The target is an excisionase family DNA binding domain protein from Caulobacter.

Target sequence: MTSKSDTPTSADRLAYRVREAAQVLAISRSRFYQLVAEGEIRVLKAGARTLVRHSELVAYLDRLEENAAAEHGMRPRRACRR

Starting nanobody, numbered sequentially along the chain: QVQLQESGGGLVQAGGSLRLSCAASGSISNIIFVGWYRQAPGKQRELVAAIDSGGDTYYANSVKGRFTISRDNAANTVYLQMNSLKPEDTAVYYCNVVRVLRSGDNEAYWGQGTQVTVSS

The two are predicted to dock like this:
Amino acid sequence: MTSKSDTPTSADRLAYRVREAAQVLAISRSRFYQLVAEGEIRVLKAGARTLVRHSELVAYLDRLEENAAAEHGMRPRRACRR
Amino acid sequence: QVQLQESGGGLVQAGGSLRLSCAASGSISNIIFVGWYRQAPGKQRELVAAIDSGGDTYYANSVKGRFTISRDNAANTVYLQMNSLKPEDTAVYYCNVVRVLRSGDNEAYWGQGTQVTVSS
Repeated sequence: MTSKSDTPTSADRLAYRVREAAQVLAISRSRFYQLVAEGEIRVLKAGARTLVRHSELVAYLDRLEENAAAEHGMRPRRACRR
Repeated sequence: QVQLQESGGGLVQAGGSLRLSCAASGSISNIIFVGWYRQAPGKQRELVAAIDSGGDTYYANSVKGRFTISRDNAANTVYLQMNSLKPEDTAVYYCNVVRVLRSGDNEAYWGQGTQVTVSS
């Protein structure tokens, strides 16, 4: 048995509620709402519910990684990274 | 060009109450949630209360039990009832509305803010 069917992961999951999305990102609900209001994370309306796609959370984390990489390449950290 | 306008701020003694209002100048469709934020000098803006389209609410721990967010859909207005005010509640309070566009993107609206000052 090599399937992950017994313990679903975030990779199997398509969407999250706000509280779940905040937990997955390891941030507070308050911080999550703030990121949405600032345009950093996009959310969906499904009837009365607010949902967040898994792909949006991944994209947010990718942007964080890209920003960190750009900082290492920018300046008077002597441009030497080793 | 929808604009949000807060009102109801002012100077109040500790233990007093204020009711903030946030009114939109026009119709905003597909609202996901409305929130009240506050920012004190030298501090980061923080969410104090939010209400989603289904009526589910969020309150920061610092205001829970003292503040109540509510909506009047007929009047296109959101309120923040603030009771048992403390000097620590002194800040500029901002109304925020987030909606979903047909493209799937979110759009956020912010008011200009209303000053709340709580004297000891």

All the structures here, and every gain, loss or tie, are computed estimates rather than measurements.

Round 1 makes the mutations I31V/Y58T/V98A/G104D in the nanobody. Y58 rests against the target's R29, S30 and Y33, V98 meets its A37, and I31 and G104 only graze it. The variant ranks far lower than the starting design and yields no reliable pose. Shrinking two side chains that pack against the target may be the cost, but the four mutations cannot be separated.

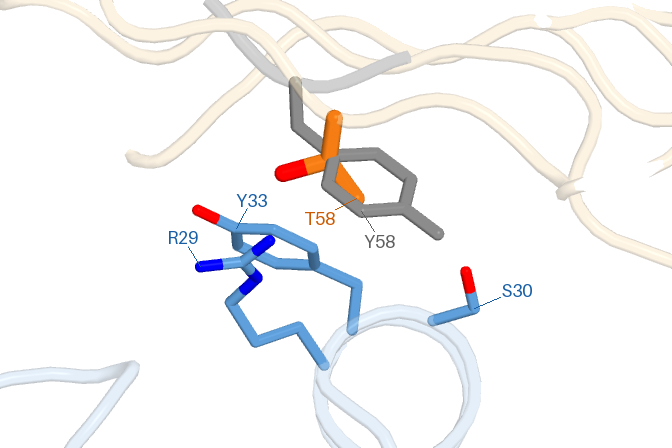
Y58T beside the target's R29, S30 and Y33, with the old side chain gray, the new one orange and target residues blue. Here and below, any dashes link polar atoms that lie close in one sampled model; the discussion ignores those that don't recur across predictions.

Round 2 tries S53I/N106P. S53 in CDR2 hydrogen bonds to the backbone of target A48, while N106 in CDR3 lies against target R42 and V43 and bonds to the V43 backbone. The pair is predicted to weaken binding sharply, and the complex cannot be modelled with confidence. Neither new side chain can hydrogen bond, and proline also lacks a backbone NH, so both links are plausibly at risk.

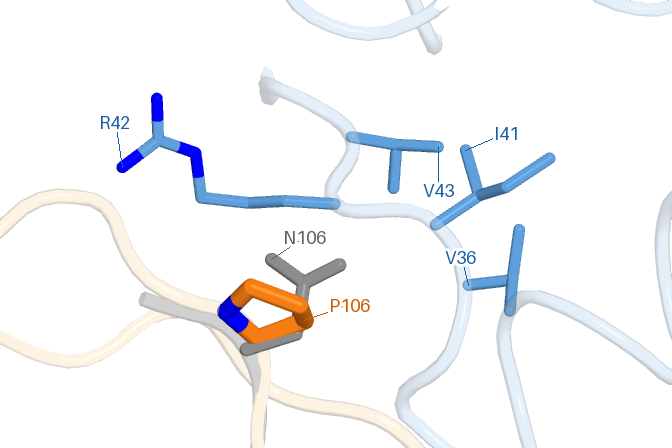
N106P laid onto the earlier pose, near target V36, I41, R42 and V43.

Round 3 turns to CDR1 with I31W/I32Q. I31 just brushes the target's K45, and I32 sits against its V43 and T50. This design ranks lower. W31 finds no lasting contact, and Q32 leans on K45 and hydrogen bonds to T50 but leaves V43. A polar group may be a poor trade for hydrophobic contact here, though the tryptophan could also be responsible.

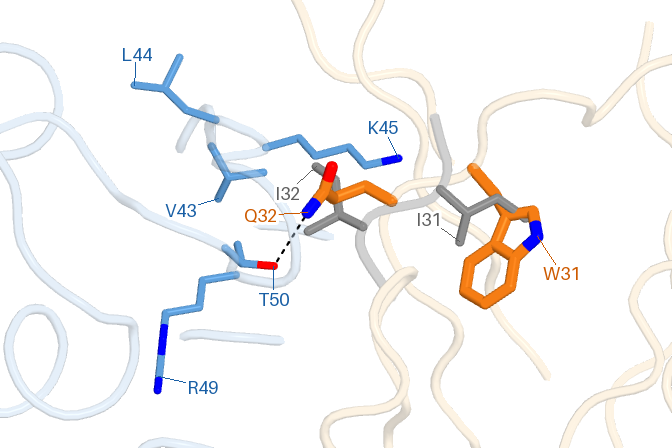
I31W/I32Q with target V43, K45 and T50.

Round 4 pairs I32V/V34T, changing that same neighbor of target V43 and T50 along with a residue that has no steady contact. The result is predicted to boost binding and becomes the incumbent. V32 keeps V43, adds K45 and hydrogen bonds to T50 through its own backbone, while the binder's S53 gains a bond to K45. The shorter side chain may let the loop settle closer. T34 stays off the target, though an indirect contribution is possible.

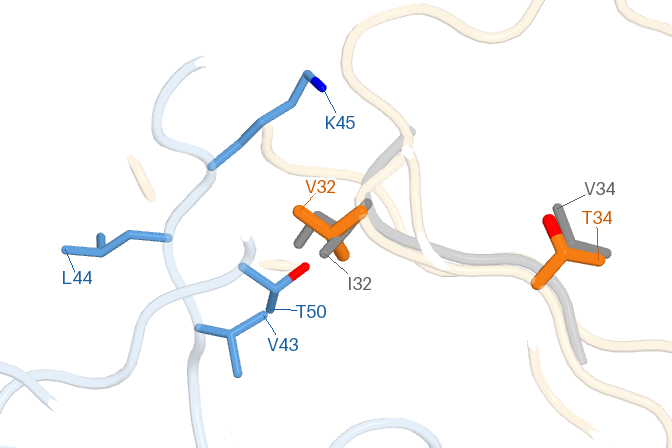
I32V/V34T with target V43, K45 and T50.

In round 5 the mutations are V32S/D52Y/N96M/V100M. V32 holds the contacts just described, V100 lies against target L44, and D52 and N96 skim target T50 and A37, respectively. The variant ranks far below the incumbent, with no trustworthy pose. Losing valine's hydrophobic surface at 32 is one candidate cause, and crowding from three bulkier residues is another.

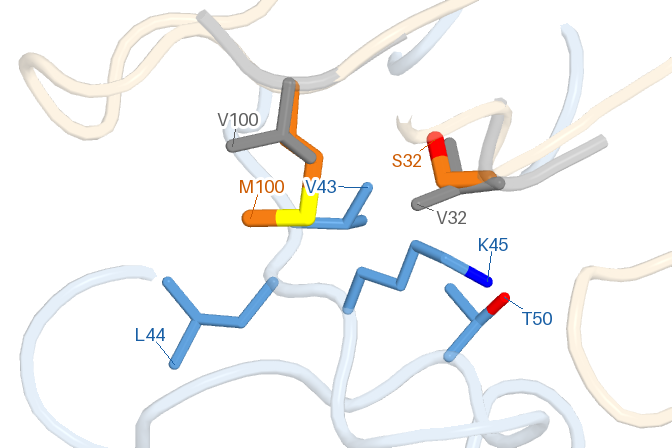
V32S and V100M laid onto the earlier pose, near target V43, L44, K45 and T50.

Round 6 tests V32T/D52F/S53A/A108S. V32 packs against target V43 and K45, S53 bonds to target K45 and A48, and D52 and A108 are marginal contacts. The set is predicted to diminish binding. T32 bonds to T50 but gives up valine's packing, and A53 loses both serine bonds. F52 reaches the target's Y33, yet the binder's F33 and A50 lose touch with that ring. S108 gains a bond to the target's A37 backbone, which apparently does not make up for the losses.

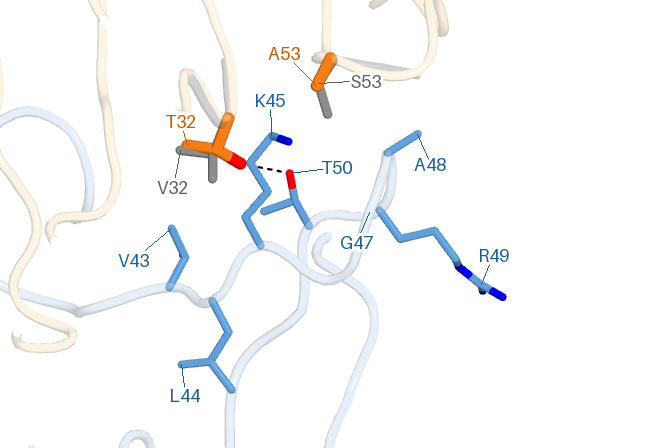
V32T and S53A with target V43, K45, A48 and T50.

Round 7 makes a single mutation, G104E, at a CDR3 glycine that grazes target R42 and V43. It is predicted to be harmful. Despite the opposite charges, E104 forms no salt bridge with R42, and the binder's S53 switches its bond from target K45 to T50. The loop may depend on glycine's flexibility, although the contacts give no clear explanation.

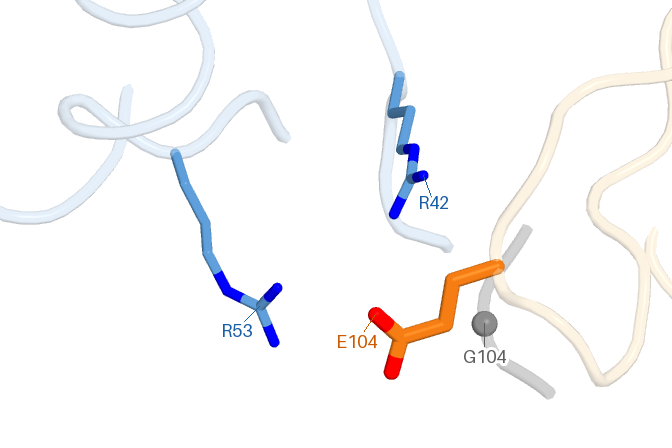
G104E with target R42 and R53.

Round 8 lengthens a CDR2 side chain with D52E, where the aspartate hardly reaches target T50. This one ranks higher and takes over as the incumbent. E52 both lies against the target's Y33 and hydrogen bonds to it, and the backbone of binder I31 picks up a bond to target K45. One extra methylene seems to bring the carboxylate within reach of the tyrosine.

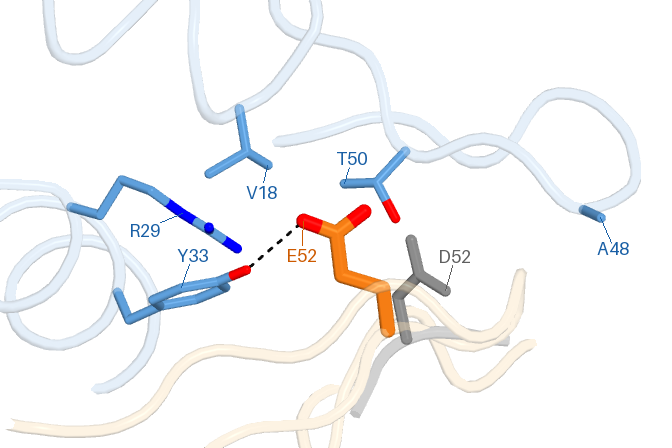
D52E with target V18, Y33 and T50.

Round 9 combines N30G/V32I/E52F/N106T. N30 is peripheral, but V32 engages target V43, K45 and T50, E52 bonds to target Y33, and N106 bonds to the target's V43 backbone. A steep drop in binding is predicted, and no dependable pose emerges. Phenylalanine cannot make glutamate's hydrogen bond, and isoleucine undoes part of round 4, so several losses probably add up.

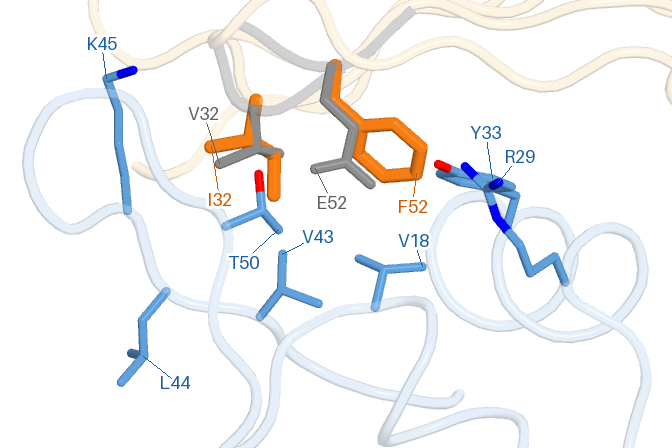
E52F and V32I laid onto the earlier pose, near target Y33, V43, K45 and T50.

Round 10 brings D56Y/V100D. In the incumbent, D56 forms salt bridges with target R19 and R29, and V100 sits against target L44. The design ranks lower. Y56 still touches and hydrogen bonds to R29, but both salt bridges are gone. D100 stays by L44 and bonds to the K45 backbone, while binder I31 loses its own bond to K45. Removing a charge from two arginines and placing one beside a leucine could each be costly.

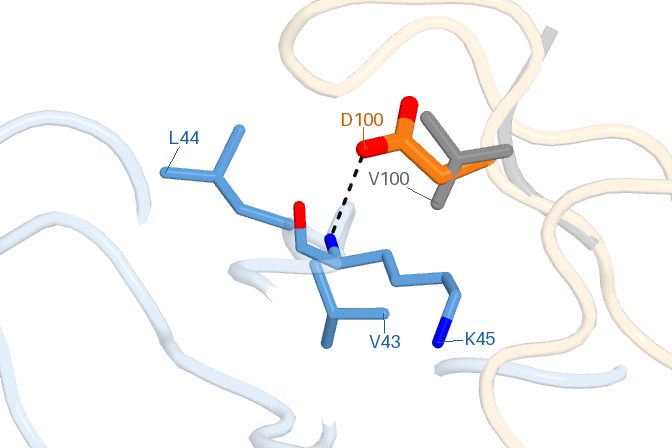
V100D with target V43, L44 and K45.

Round 11 tries A108I, at a CDR3 alanine in faint contact with target A37. The mutation is predicted to be harmless but no help, so it is not kept. I108 does pack against A37, while binder V98 moves from A37 to target V36. Contact seems to be redistributed more than added.

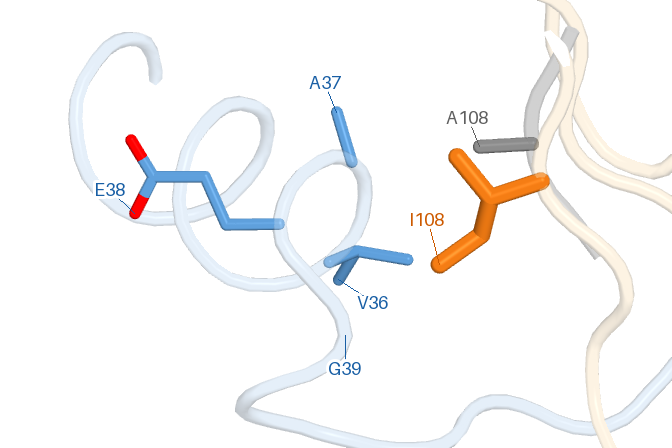
A108I with target V36, A37 and E38.

Round 12 introduces F33I/S53A/T57I/A108I. Binder F33 lies against target Y33 and V36, S53 bonds to target K45 and A48, the T57 backbone bonds to target R29, and A108 grazes target A37. Together they are predicted to strengthen binding, and all four enter the incumbent. I33 now spans target Y33 and T50, and I108 covers A37, while A53 and I57 lose their predecessors' hydrogen bonds. In the framework, binder Y37 bonds to the target's Y33 backbone and binder R45 to target Q34. A smaller residue at 33 may let the nanobody seat better on this helix, but no mutation can be credited individually.

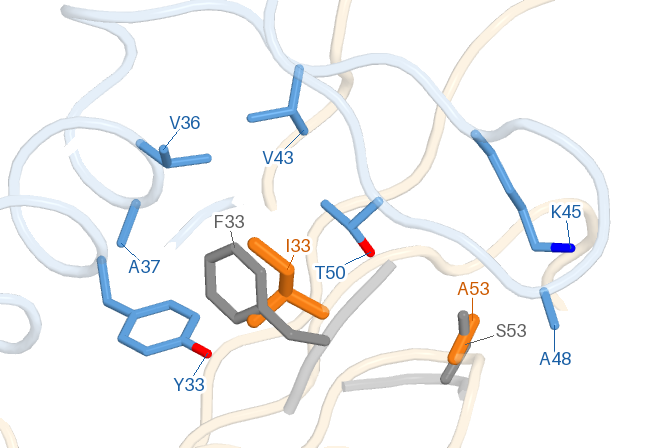
F33I and S53A with target Y33, V36, K45, A48 and T50.

Round 13 returns to CDR3 with N106H/I108L. N106 touches target R42 and bonds to the V43 backbone, and I108 rests on target A37. The variant falls lower in the ranking. Both replacements keep those contacts, and H106 even adds packing on V43, but binder V100 comes away from target L44. The new shapes may nudge the loop out of place.

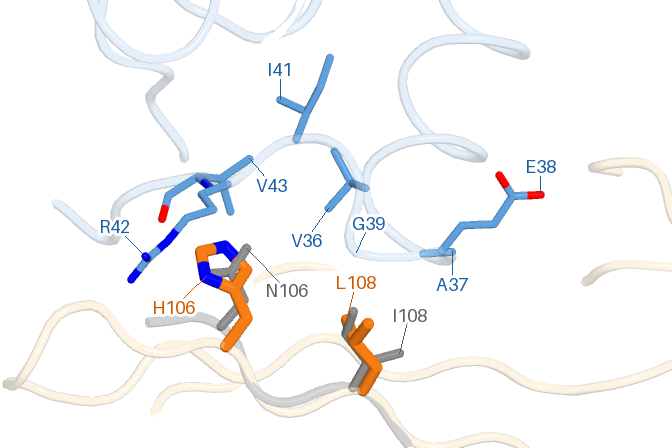
N106H/I108L with target A37, R42 and V43.

Round 14 applies I31A/E52F/D56S/I57T. E52 touches target V18 and bonds to Y33, D56 pairs with target R19 and R29, and the two isoleucines make only slight contact. The combination is predicted to be very harmful. F52 still meets Y33 but without a hydrogen bond, and S56 holds neither arginine. Binder V32 also loses its bond to target T50, and binder I33 slips from target Y33 and T50 to V36. Removing both acidic anchors is the likeliest cause.

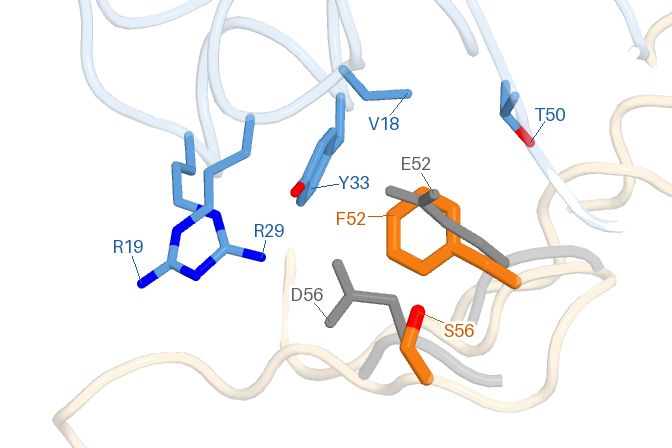
E52F and D56S with target V18, R19, R29 and Y33.

Round 15 removes a hydroxyl with Y58F, where the tyrosine lies across target R29, S30 and Y33. The ranking is about the same, and the incumbent stays. F58 keeps all three contacts, suggesting that the hydroxyl contributes little.

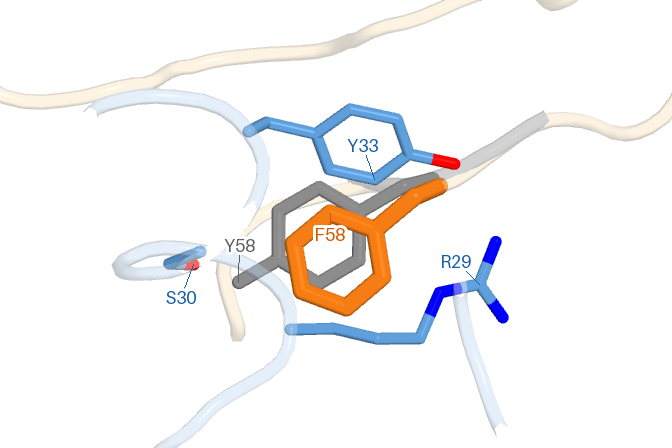
Y58F with target R29, S30 and Y33.

Round 16 tests I57T/Y58D, replacing that same ring and a neighbor that skims target R29. Predicted binding is essentially unchanged, and neither mutation is kept. T57 remains marginal, while D58 stays against R29 and Y33 and hydrogen bonds to S30. A polar contact in these positively charged surroundings may compensate for the ring.

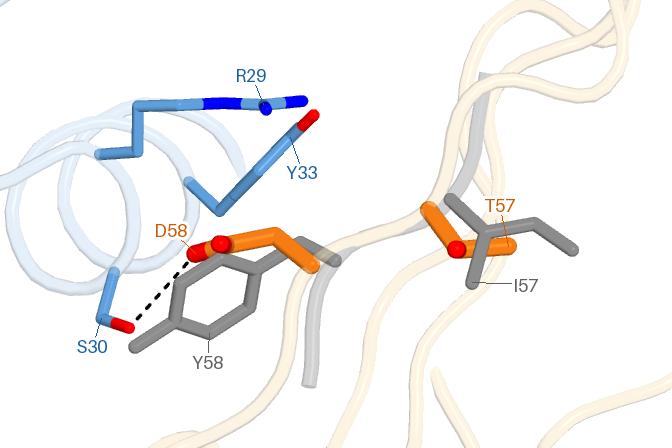
I57T/Y58D with target R29, S30 and Y33.

Round 17 makes V32S/E52W/N96D/G104Y. V32 grips target V43, K45 and T50, E52 engages target V18 and Y33, the G104 backbone bonds to target R42, and N96 is peripheral. The design ranks much lower and gives no credible pose. Blame cannot be assigned, though serine at 32, an aromatic at 52 and a side chain at 104 all echo earlier losses.

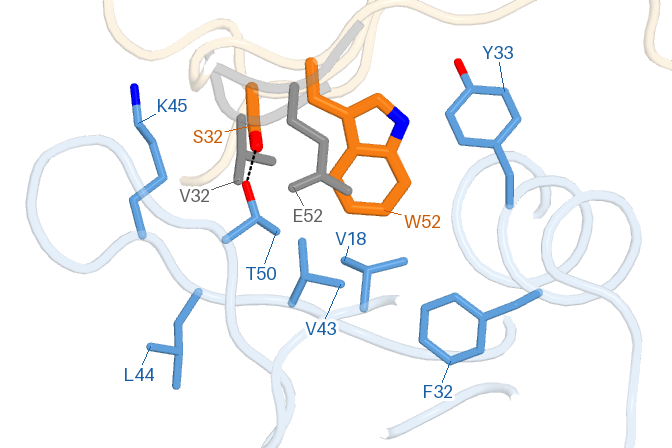
E52W and V32S with target V18, Y33, V43, K45 and T50.

The best design is the one from round 12, carrying I32V/F33I/V34T/D52E/S53A/T57I/A108I. It ranks far higher than the start, and its interface is predicted with confidence.

Final sequence: QVQLQESGGGLVQAGGSLRLSCAASGSISNIVITGWYRQAPGKQRELVAAIEAGGDIYYANSVKGRFTISRDNAANTVYLQMNSLKPEDTAVYYCNVVRVLRSGDNEIYWGQGTQVTVSS

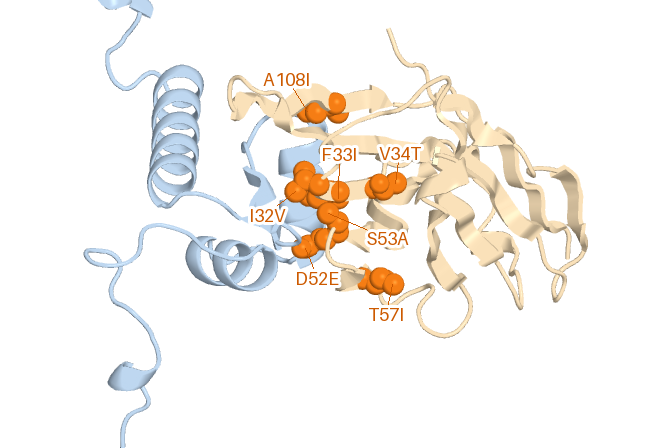
The final complex, with the target pale blue, the binder pale orange and side chains that differ from the start as orange spheres.

The predictions favor a binder that surrounds the target's Y33 with I33, L47, A50 and Y58, and hydrogen bonds to it through E52 and the framework's Y37. Glutamate at 52 has the clearest support, since it helps on its own, and aspartate at 56 supplies the charge for the target's R19 and R29. Position 58 is more forgiving, accepting phenylalanine or, alongside I57T, aspartate.

Along the target's stretch from R42 to K45, the predictions favor compact hydrophobic valines at binder positions 32 and 100, glycine at 104 and asparagine at 106, with the last two providing hydrogen bonds that involve backbone atoms. The binder's V98, I108 and W110 cover the target's V36 and A37, although I108 alone brings no predicted gain.

The changes to avoid are a polar residue at 32, an aromatic at 52, loss of the charge at 56 and replacement of G104 or N106. Apart from G104E, these appear only in combination with other mutations, so they are patterns across lower-ranked designs whose individual effects remain uncertain.